# Nanobody design against a Xanthomonadaceae TonB C-terminal domain-containing protein

The starting design is a nanobody (VHH) modelled against a TonB C-terminal domain-containing protein from Xanthomonadaceae. Structures and effects on binding are all predicted by computation, with no experimental measurements behind them.

Target sequence: MNTMRASGRGVLLTAAALLAACATPPTVEPLPAPRHGDVGASLRAPSSDTPRMALARHERFVYPTLEAPVAMPPYPAALLPERLAPVDVCVDVVVGADGDVGAVTEREDADCARAPDGLHAAFVEPTHDAIRAWRYMPALRCTAPLEYAGDDPCSADGVVETAVPVRLSYAIRFSQRDGTPQVERGD

Starting nanobody: QVQLVESGGGLVQAGGSLRLSCAASGSIFRPAYMGWYRQAPGKQREVVATSNNRGRTNYADSVKGRFTISRDNDKNTVDLQMNNLKPEDTADYYCRALVRVSSDEYVFYWGQGTQVTVSS

Co-folded model of the target and the binder:
Amino acid sequence: MNTMRASGRGVLLTAAALLAACATPPTVEPLPAPRHGDVGASLRAPSSDTPRMALARHERFVYPTLEAPVAMPPYPAALLPERLAPVDVCVDVVVGADGDVGAVTEREDADCARAPDGLHAAFVEPTHDAIRAWRYMPALRCTAPLEYAGDDPCSADGVVETAVPVRLSYAIRFSQRDGTPQVERGD
Amino acid sequence: QVQLVESGGGLVQAGGSLRLSCAASGSIFRPAYMGWYRQAPGKQREVVATSNNRGRTNYADSVKGRFTISRDNDKNTVDLQMNNLKPEDTADYYCRALVRVSSDEYVFYWGQGTQVTVSS
């Protein structure tokens, strides 16, 4: 490594070659930092057209739980040179009663920052592909017996736990920065 | 009517192994999930390991690397191989399955439980 053409260095197992004792290696001009894509997800408030589940006194709703491992969509590498501001792909996701993802539908909300014309589809397709592979412990409706007097129907003896489909709204945010990518999730 | 029956519990020395088995009967369809939960005396029931009908598995952090869940979809069984057992693994172990009961309805069922005691 370090030597012949430049600056070796001792690095543990790795790095083959280089340095140290205050040698004067050739002057190395800084290279531009590489850019990295960063992709995160956050739950959004449901739209006004989302049905609400009516619950009786002895019932409780439990939100679905997204199960690890969760693969996020990749930032489109070909678009990193464009230096885009953050892009949101806002989607409604139907989680079935079996825990599988069903329909994934893009929504255009005013607070969802779209990519410039002609580029947005490059974010939408990876988003749909990634989310279709997600798996959930499904949403539940817990129904306690009528005589149950406690505070948590899901803890009642004799509870019936019915899995139910649910529609969740997400914003999937694609952003860029220099240095190591950072993934942020909000579900 | 769906029933879940556990077997394989018992007394074992620390560092030992047990294999739990659970069979789901009375269901025409493969359960969407099968899994193992446990409850130690005086504690809340907690998840140990789950397996869905597509081969994805999940484990509690306290058992990763020691326990292995496996399913036989033809027999509707789920097993839990428990290795390197510790006294804190002592609990009642319950099988749980998510079963389709109609075209649009899925219900969780629980087994009756099997006791595992790990002595030091």

Numbering runs sequentially along each chain, rather than by an antibody scheme.

The binder's CDR3 lies along a target strand, with backbone hydrogen bonds from binder Y106 to target A163 and from binder F108 to target E161. Their rings rest on target A97 and D98, and on target M137 and L140, respectively. Binder L98 lies against target D98 and P138. Target E161 also takes a salt bridge from binder R96 and a hydrogen bond from framework W110.

In CDR1, binder Y33 touches target E67 and M137 and hydrogen-bonds to E67 and the backbone of target Y136. In CDR2, binder R54 forms a salt bridge with target D100, and both it and binder R56 sit near target R135.

Each design is compared with its parent, the best design up to that point. All mutations are in the binder.

## Design 1: R56N

R56N, in CDR2, is expected to enhance affinity. The arginine lay against target R135, whereas the asparagine has no persistent contact here. Binder Y33 also loses its packing against target E67 and its hydrogen bond to the target Y136 backbone. Relief of repulsion between neighbouring positive charges plausibly outweighs these losses. R56N is carried forward.

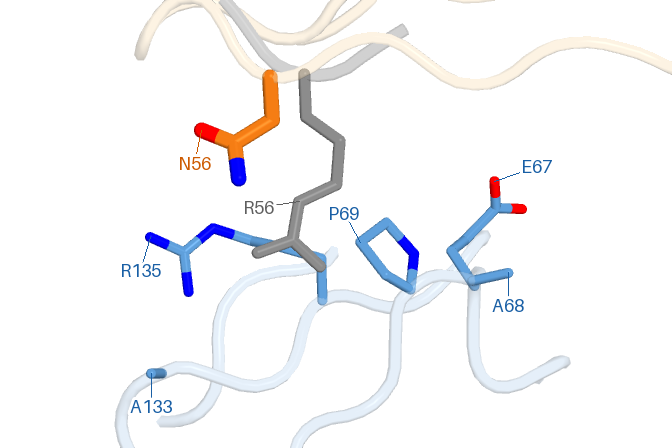
R56N near target E67 and R135, with the old side chain in gray, the new one in orange and target residues in blue. The close-ups each come from a single predicted structure, whose polar contacts are dashed; the description keeps to bonds found in a majority of the models.

## Design 2: Y33I, N53S and R54Y

Together, Y33I in CDR1 and N53S and R54Y in CDR2 are expected to enhance affinity. Isoleucine keeps the tyrosine's contact with target M137 and adds P138, a good nonpolar match. Position 53 has no lasting contact before or after. Y54 gives up the salt bridge to target D100, but still lies against target R135 and no longer brings a like charge to it. Better packing and less repulsion could both contribute, though no mutation can be credited alone. All three join the parent.

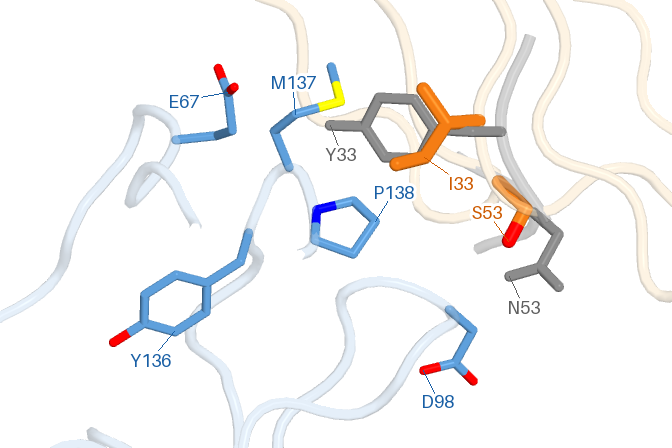
Y33I and N53S, shown with target E67, D98, M137 and P138.

## Design 3: I33F

With I33F, affinity is expected to fall. The CDR1 isoleucine touches both target M137 and P138, while phenylalanine keeps only M137, as tyrosine did. A flat ring seems to fit this spot less well than a compact, branched side chain. I33 stays.

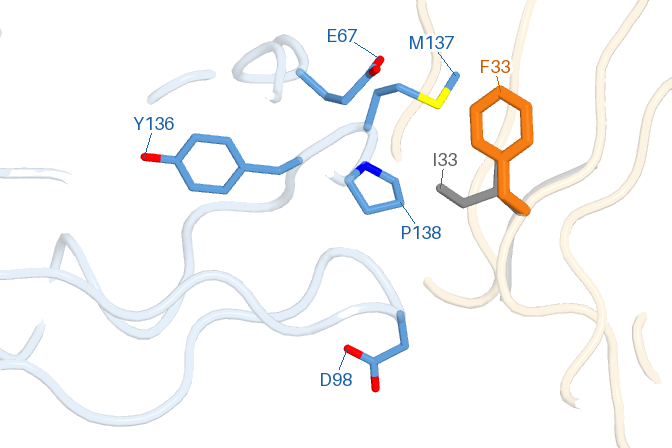
I33F beside target M137 and P138.

## Design 4: Y106K, V107H and F108Y

The CDR3 combination Y106K, V107H and F108Y is expected to reduce affinity sharply. In the parent, Y106 and F108 pair with the target strand and cover target A97, D98, M137, P138 and L140, while V107 grazes target E161. The variant cannot be placed reliably, so its contacts are unknown. Making this segment more polar may disrupt its packing, but the individual effects cannot be separated. None of the three is kept.

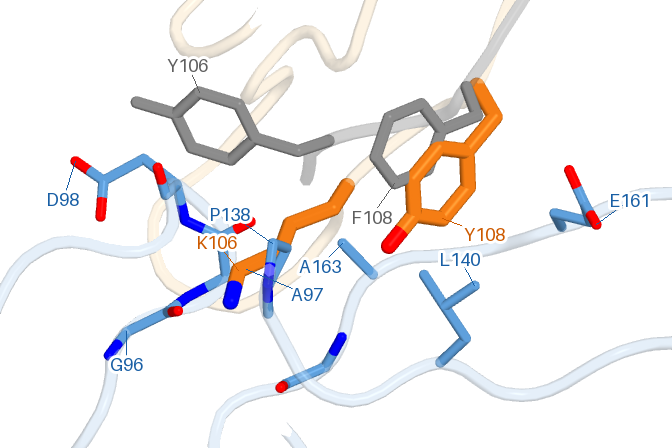
Y106K and F108Y laid onto the parent's pose, near target A97, D98, L140, E161 and A163.

## Design 5: F108R

A large reduction in affinity is expected from F108R. The CDR3 phenylalanine sits on target M137, P138 and L140 and bonds through its backbone to target E161. With arginine, no credible binding arrangement emerges. Although an acidic residue is close by, the side chain's own surroundings are nonpolar and probably accommodate a charge poorly. The parent keeps F108.

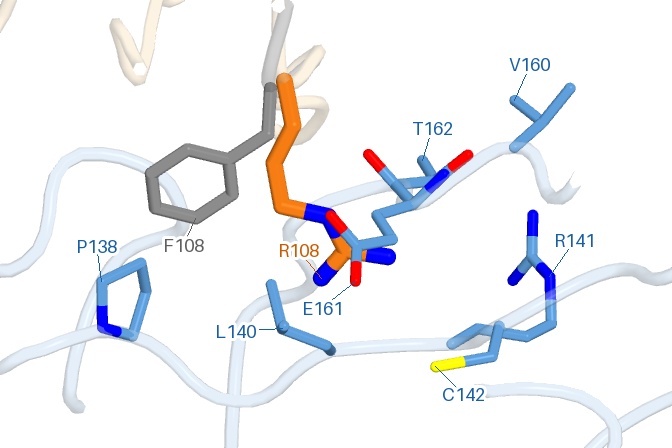
F108R superimposed on the parent's pose, with target P138, L140 and E161.

## Design 6: Y106V

Y106V is also expected to reduce affinity greatly. This CDR3 tyrosine spans target A97 and D98 while its backbone pairs with target A163, and the valine variant's position on the target is uncertain. Valine is well suited to strands and can make the same backbone bonds, so the loss of the broad aromatic side chain is the likelier cause. Y106 is retained.

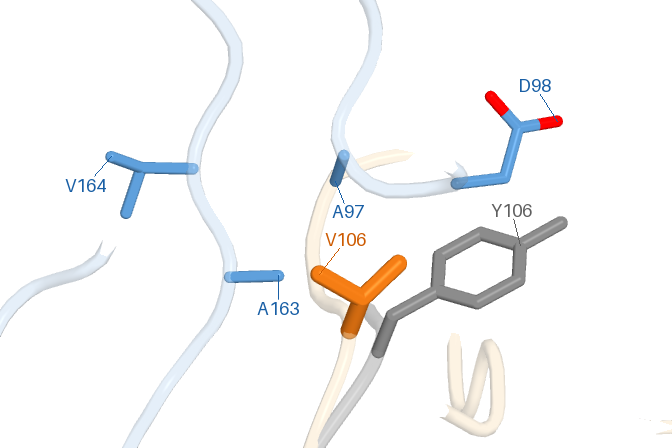
Y106V overlaid on the parent's pose, beside target A97, D98 and A163.

## Design 7: A32P

In CDR1, A32P is expected to enhance affinity. Alanine and proline both rest against target D98, so no new partner accounts for the gain. Proline restricts the backbone and offers a little more surface, which may hold the loop in a shape that fits the target. P32 becomes part of the parent.

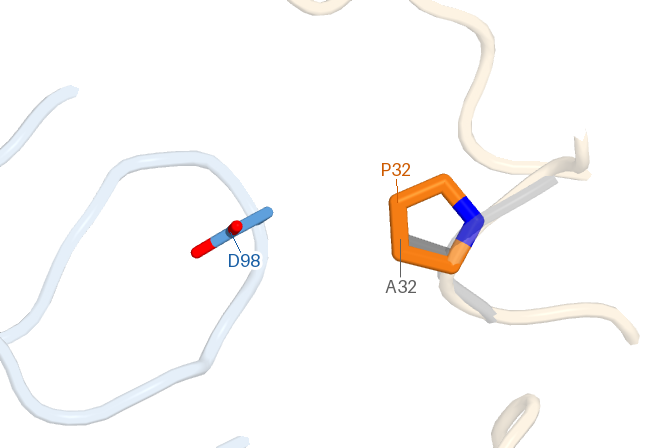
A32P next to target D98.

## Design 8: I28T

I28T is expected to leave affinity essentially unchanged. Neither side chain at this CDR1 position makes sustained contact with the target, which would explain why a polar replacement matters so little. The parent keeps I28.

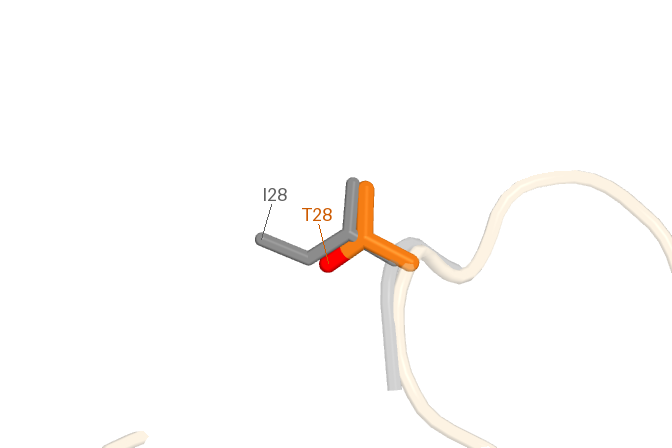
I28T, with no target residue close enough to be drawn.

## Design 9: P32G

Glycine in place of the CDR1 proline, P32G, is expected to reduce affinity. The contact with target D98 disappears. Glycine has no side chain to pack and allows the most backbone freedom, so the result fits a role for proline in both contact and loop shape. P32 remains.

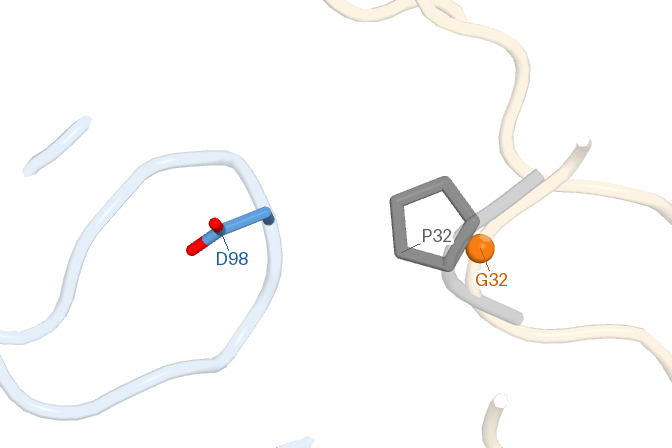
P32G alongside target D98.

## Design 10: N52G

Affinity is expected to drop steeply with N52G in CDR2. The asparagine only brushes target R135, yet the glycine variant has no dependable placement on the target. So slight a contact does not explain the loss. N52 may instead support the conformation of CDR2, and it stays in the parent.

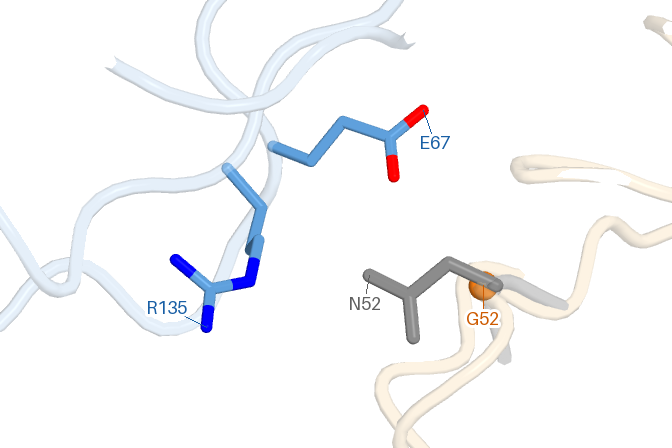
N52G mapped onto the parent's pose, near target E67 and R135.

## Design 11: R96Y

R96Y, at the base of CDR3, is expected to reduce affinity severely. Arginine forms a salt bridge with target E161, and with tyrosine the complex is no longer predicted with confidence. A neutral ring cannot replace that charge pairing, which probably helps secure CDR3 against the target strand. The mutation is dropped.

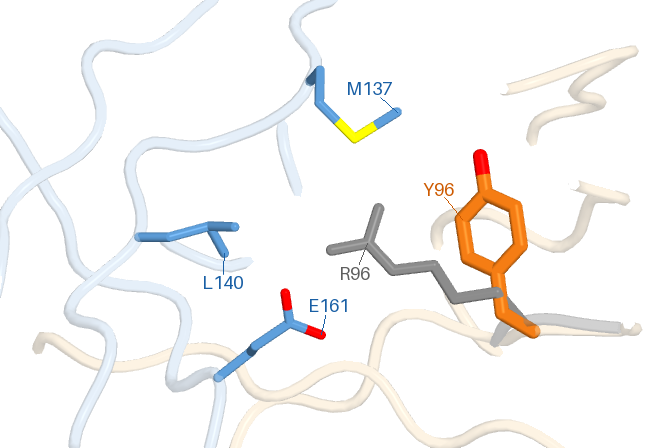
R96Y laid onto the parent's pose, with target M137, L140 and E161.

## Design 12: I33L

For I33L, the expectation is a large reduction in affinity. Isoleucine contacts target M137 and P138, but leucine ends up against target A97, D98 and A163, while binder F108 gains contact with target P138. This change of partners suggests that the nanobody sits differently. The two side chains are equal in size but branch at different carbons, so shape appears to matter at this CDR1 position beyond hydrophobicity alone. I33 is kept.

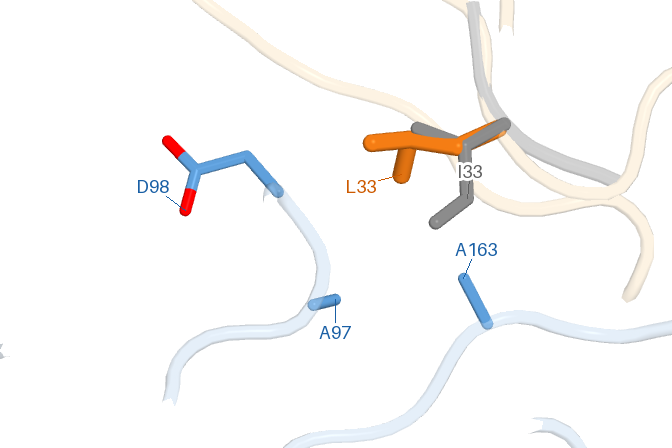
I33L with the old binder laid onto the new pose, near target A97, D98 and A163.

## Design 13: Y54W

Little change in affinity is expected from Y54W in CDR2. In the current parent, tyrosine lies against target D100 and R135 and hydrogen-bonds to D100. Tryptophan loses that bond, keeps the packing and reaches target D98, while binder N58 gains contact with target E67. The added contact may roughly offset the lost bond. With no clear advantage, Y54 stays.

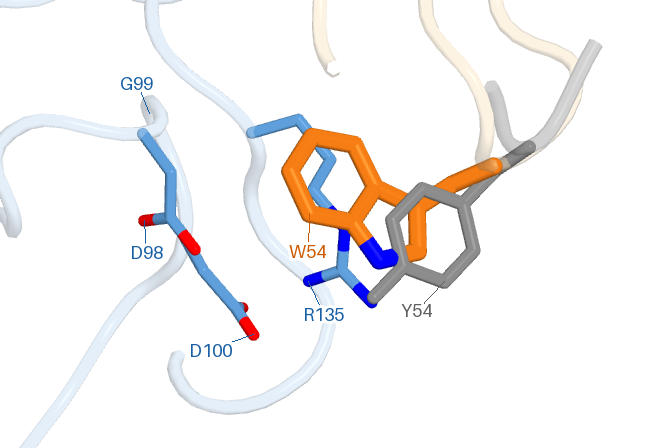
Y54W among target D98, D100 and R135.

## Design 14: E105L

E105L, in CDR3, is expected to enhance affinity. Both side chains make only glancing contact with target T162, so the contacts do not account for the improvement. One possibility is that removing a negative charge helps near a surface carrying target D98 and E161. Another is that leucine better supports the neighbouring strand pairing. L105 is carried forward.

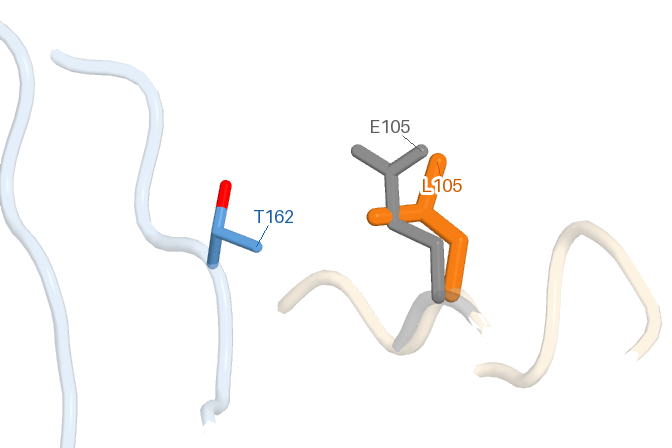
E105L near target T162.

## Design 15: N56I, T57V and Y106D

Combining N56I and T57V in CDR2 with Y106D in CDR3 is expected to reduce affinity greatly. In the parent, N56 now rests on target R135, T57 skims target A68, and Y106 covers target A97 and D98. The variant yields no trustworthy complex. Y106D is a reasonable suspect, since it removes the ring, as Y106V did, and puts a negative charge near target D98. The CDR2 mutations may also contribute, and all three are discarded.

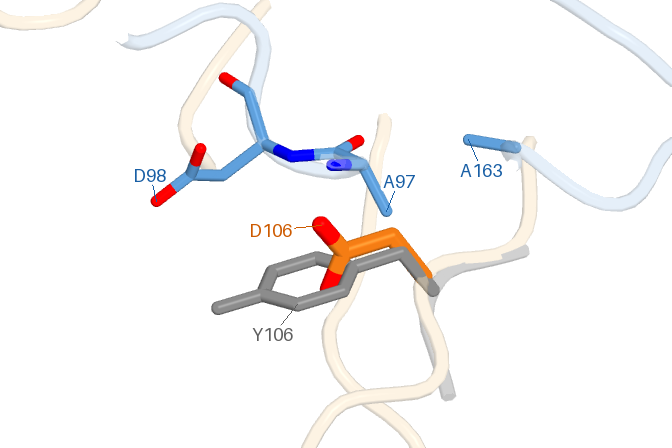
Y106D superimposed on the parent's pose, beside target A97, D98 and A163.

## Design 16: P32A

Restoring the original CDR1 alanine, P32A, is expected to reduce affinity sharply. The contact with target D98 is lost and the nanobody shifts on the target. This agrees with proline steadying the loop. However, alanine did touch D98 in an earlier parent, and the contacts do not explain why the loss is so large here. P32 is retained.

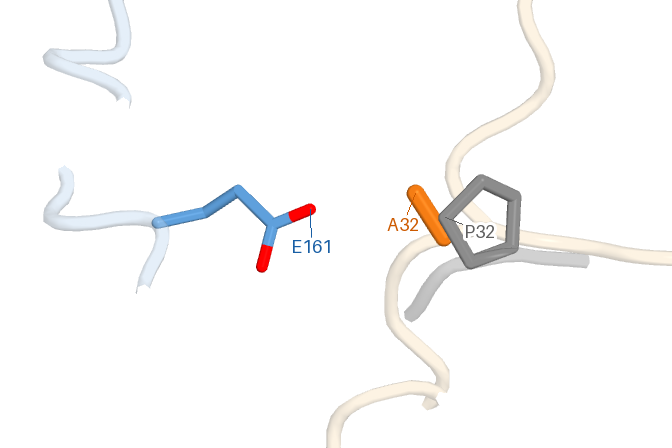
P32A with the old binder laid onto the new pose, shown with target E161.

## Design 17: V107T

With V107T in CDR3, a major reduction in affinity is expected. Valine lightly touches target V160, E161 and T162, and the threonine variant has no well-defined placement. The swap replaces a methyl group with a hydroxyl, and such light contacts hardly explain the outcome. Position 107 lies between the strand-pairing residues Y106 and F108, where added polarity may be unsettling. V107 stays.

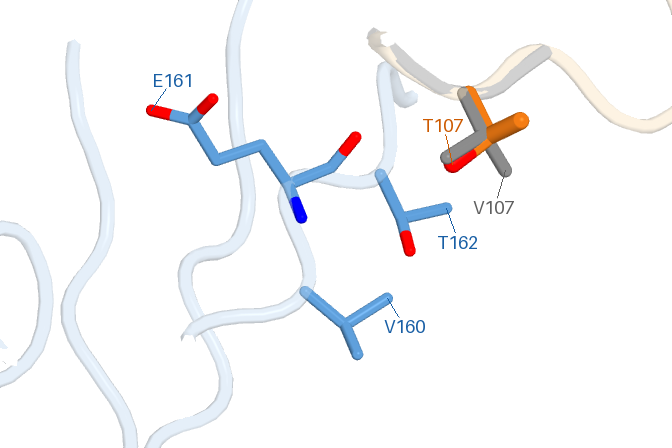
V107T overlaid on the parent's pose, along target V160, E161 and T162.

## Design 18: L98G

L98G is expected to reduce affinity by a wide margin. The CDR3 leucine fits against target D98 and P138, and without it the binder cannot be positioned convincingly. Glycine probably leaves a gap in the interface and may also loosen the loop. The parent keeps L98.

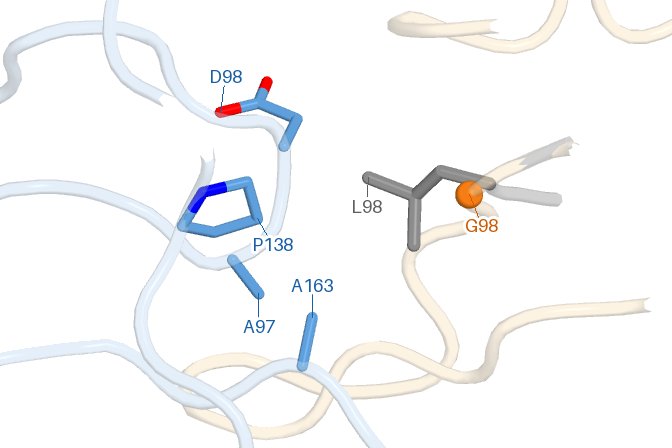
L98G laid onto the parent's pose, near target A97, D98, P138 and A163.

## The resulting design and the target's preferences

Design 14 is the best overall, carrying A32P, Y33I, N53S, R54Y, R56N and E105L. Its interface is predicted with confidence, and its expected affinity is far higher than that of the starting nanobody.

Final nanobody: QVQLVESGGGLVQAGGSLRLSCAASGSIFRPPIMGWYRQAPGKQREVVATSNSYGNTNYADSVKGRFTISRDNDKNTVDLQMNNLKPEDTADYYCRALVRVSSDLYVFYWGQGTQVTVSS

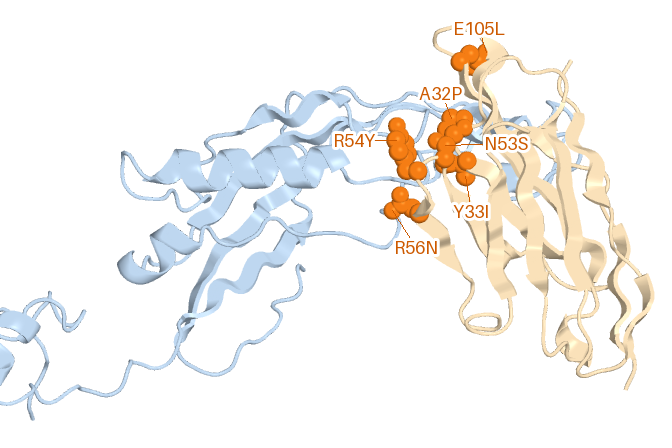
The whole final complex, with the target in pale blue, the binder in pale orange and the side chains that differ from the start as orange spheres.

The predictions favor a CDR3 that pairs with the target strand at E161 and A163. Binder Y106 and F108 supply the backbone bonds and lay aromatic rings on target A97 and D98, and on target M137 and L140. Binder R96 provides a positive partner for target E161, with W110 adding a hydrogen bond, and binder L98 supplies nonpolar bulk against target D98 and P138.

In CDR1, they favor a rigid proline at 32 against target D98 and isoleucine at 33 on target M137 and P138, with binder T50 also touching M137. Near target D100 and R135, they favor a neutral CDR2, with tyrosine or tryptophan at 54 and asparagine at 56. Leucine is preferred to glutamate at binder position 105.

The predictions argue against a positive charge at binder position 56, a charge at 108, and loss of the ring at 106 or the arginine at 96. They also disfavor glycine at 32, 52 or 98, and even conservative swaps such as I33L and V107T. Light contact does not make a position free to change: binder N52 and V107 scarcely meet the target, yet both are best left in place.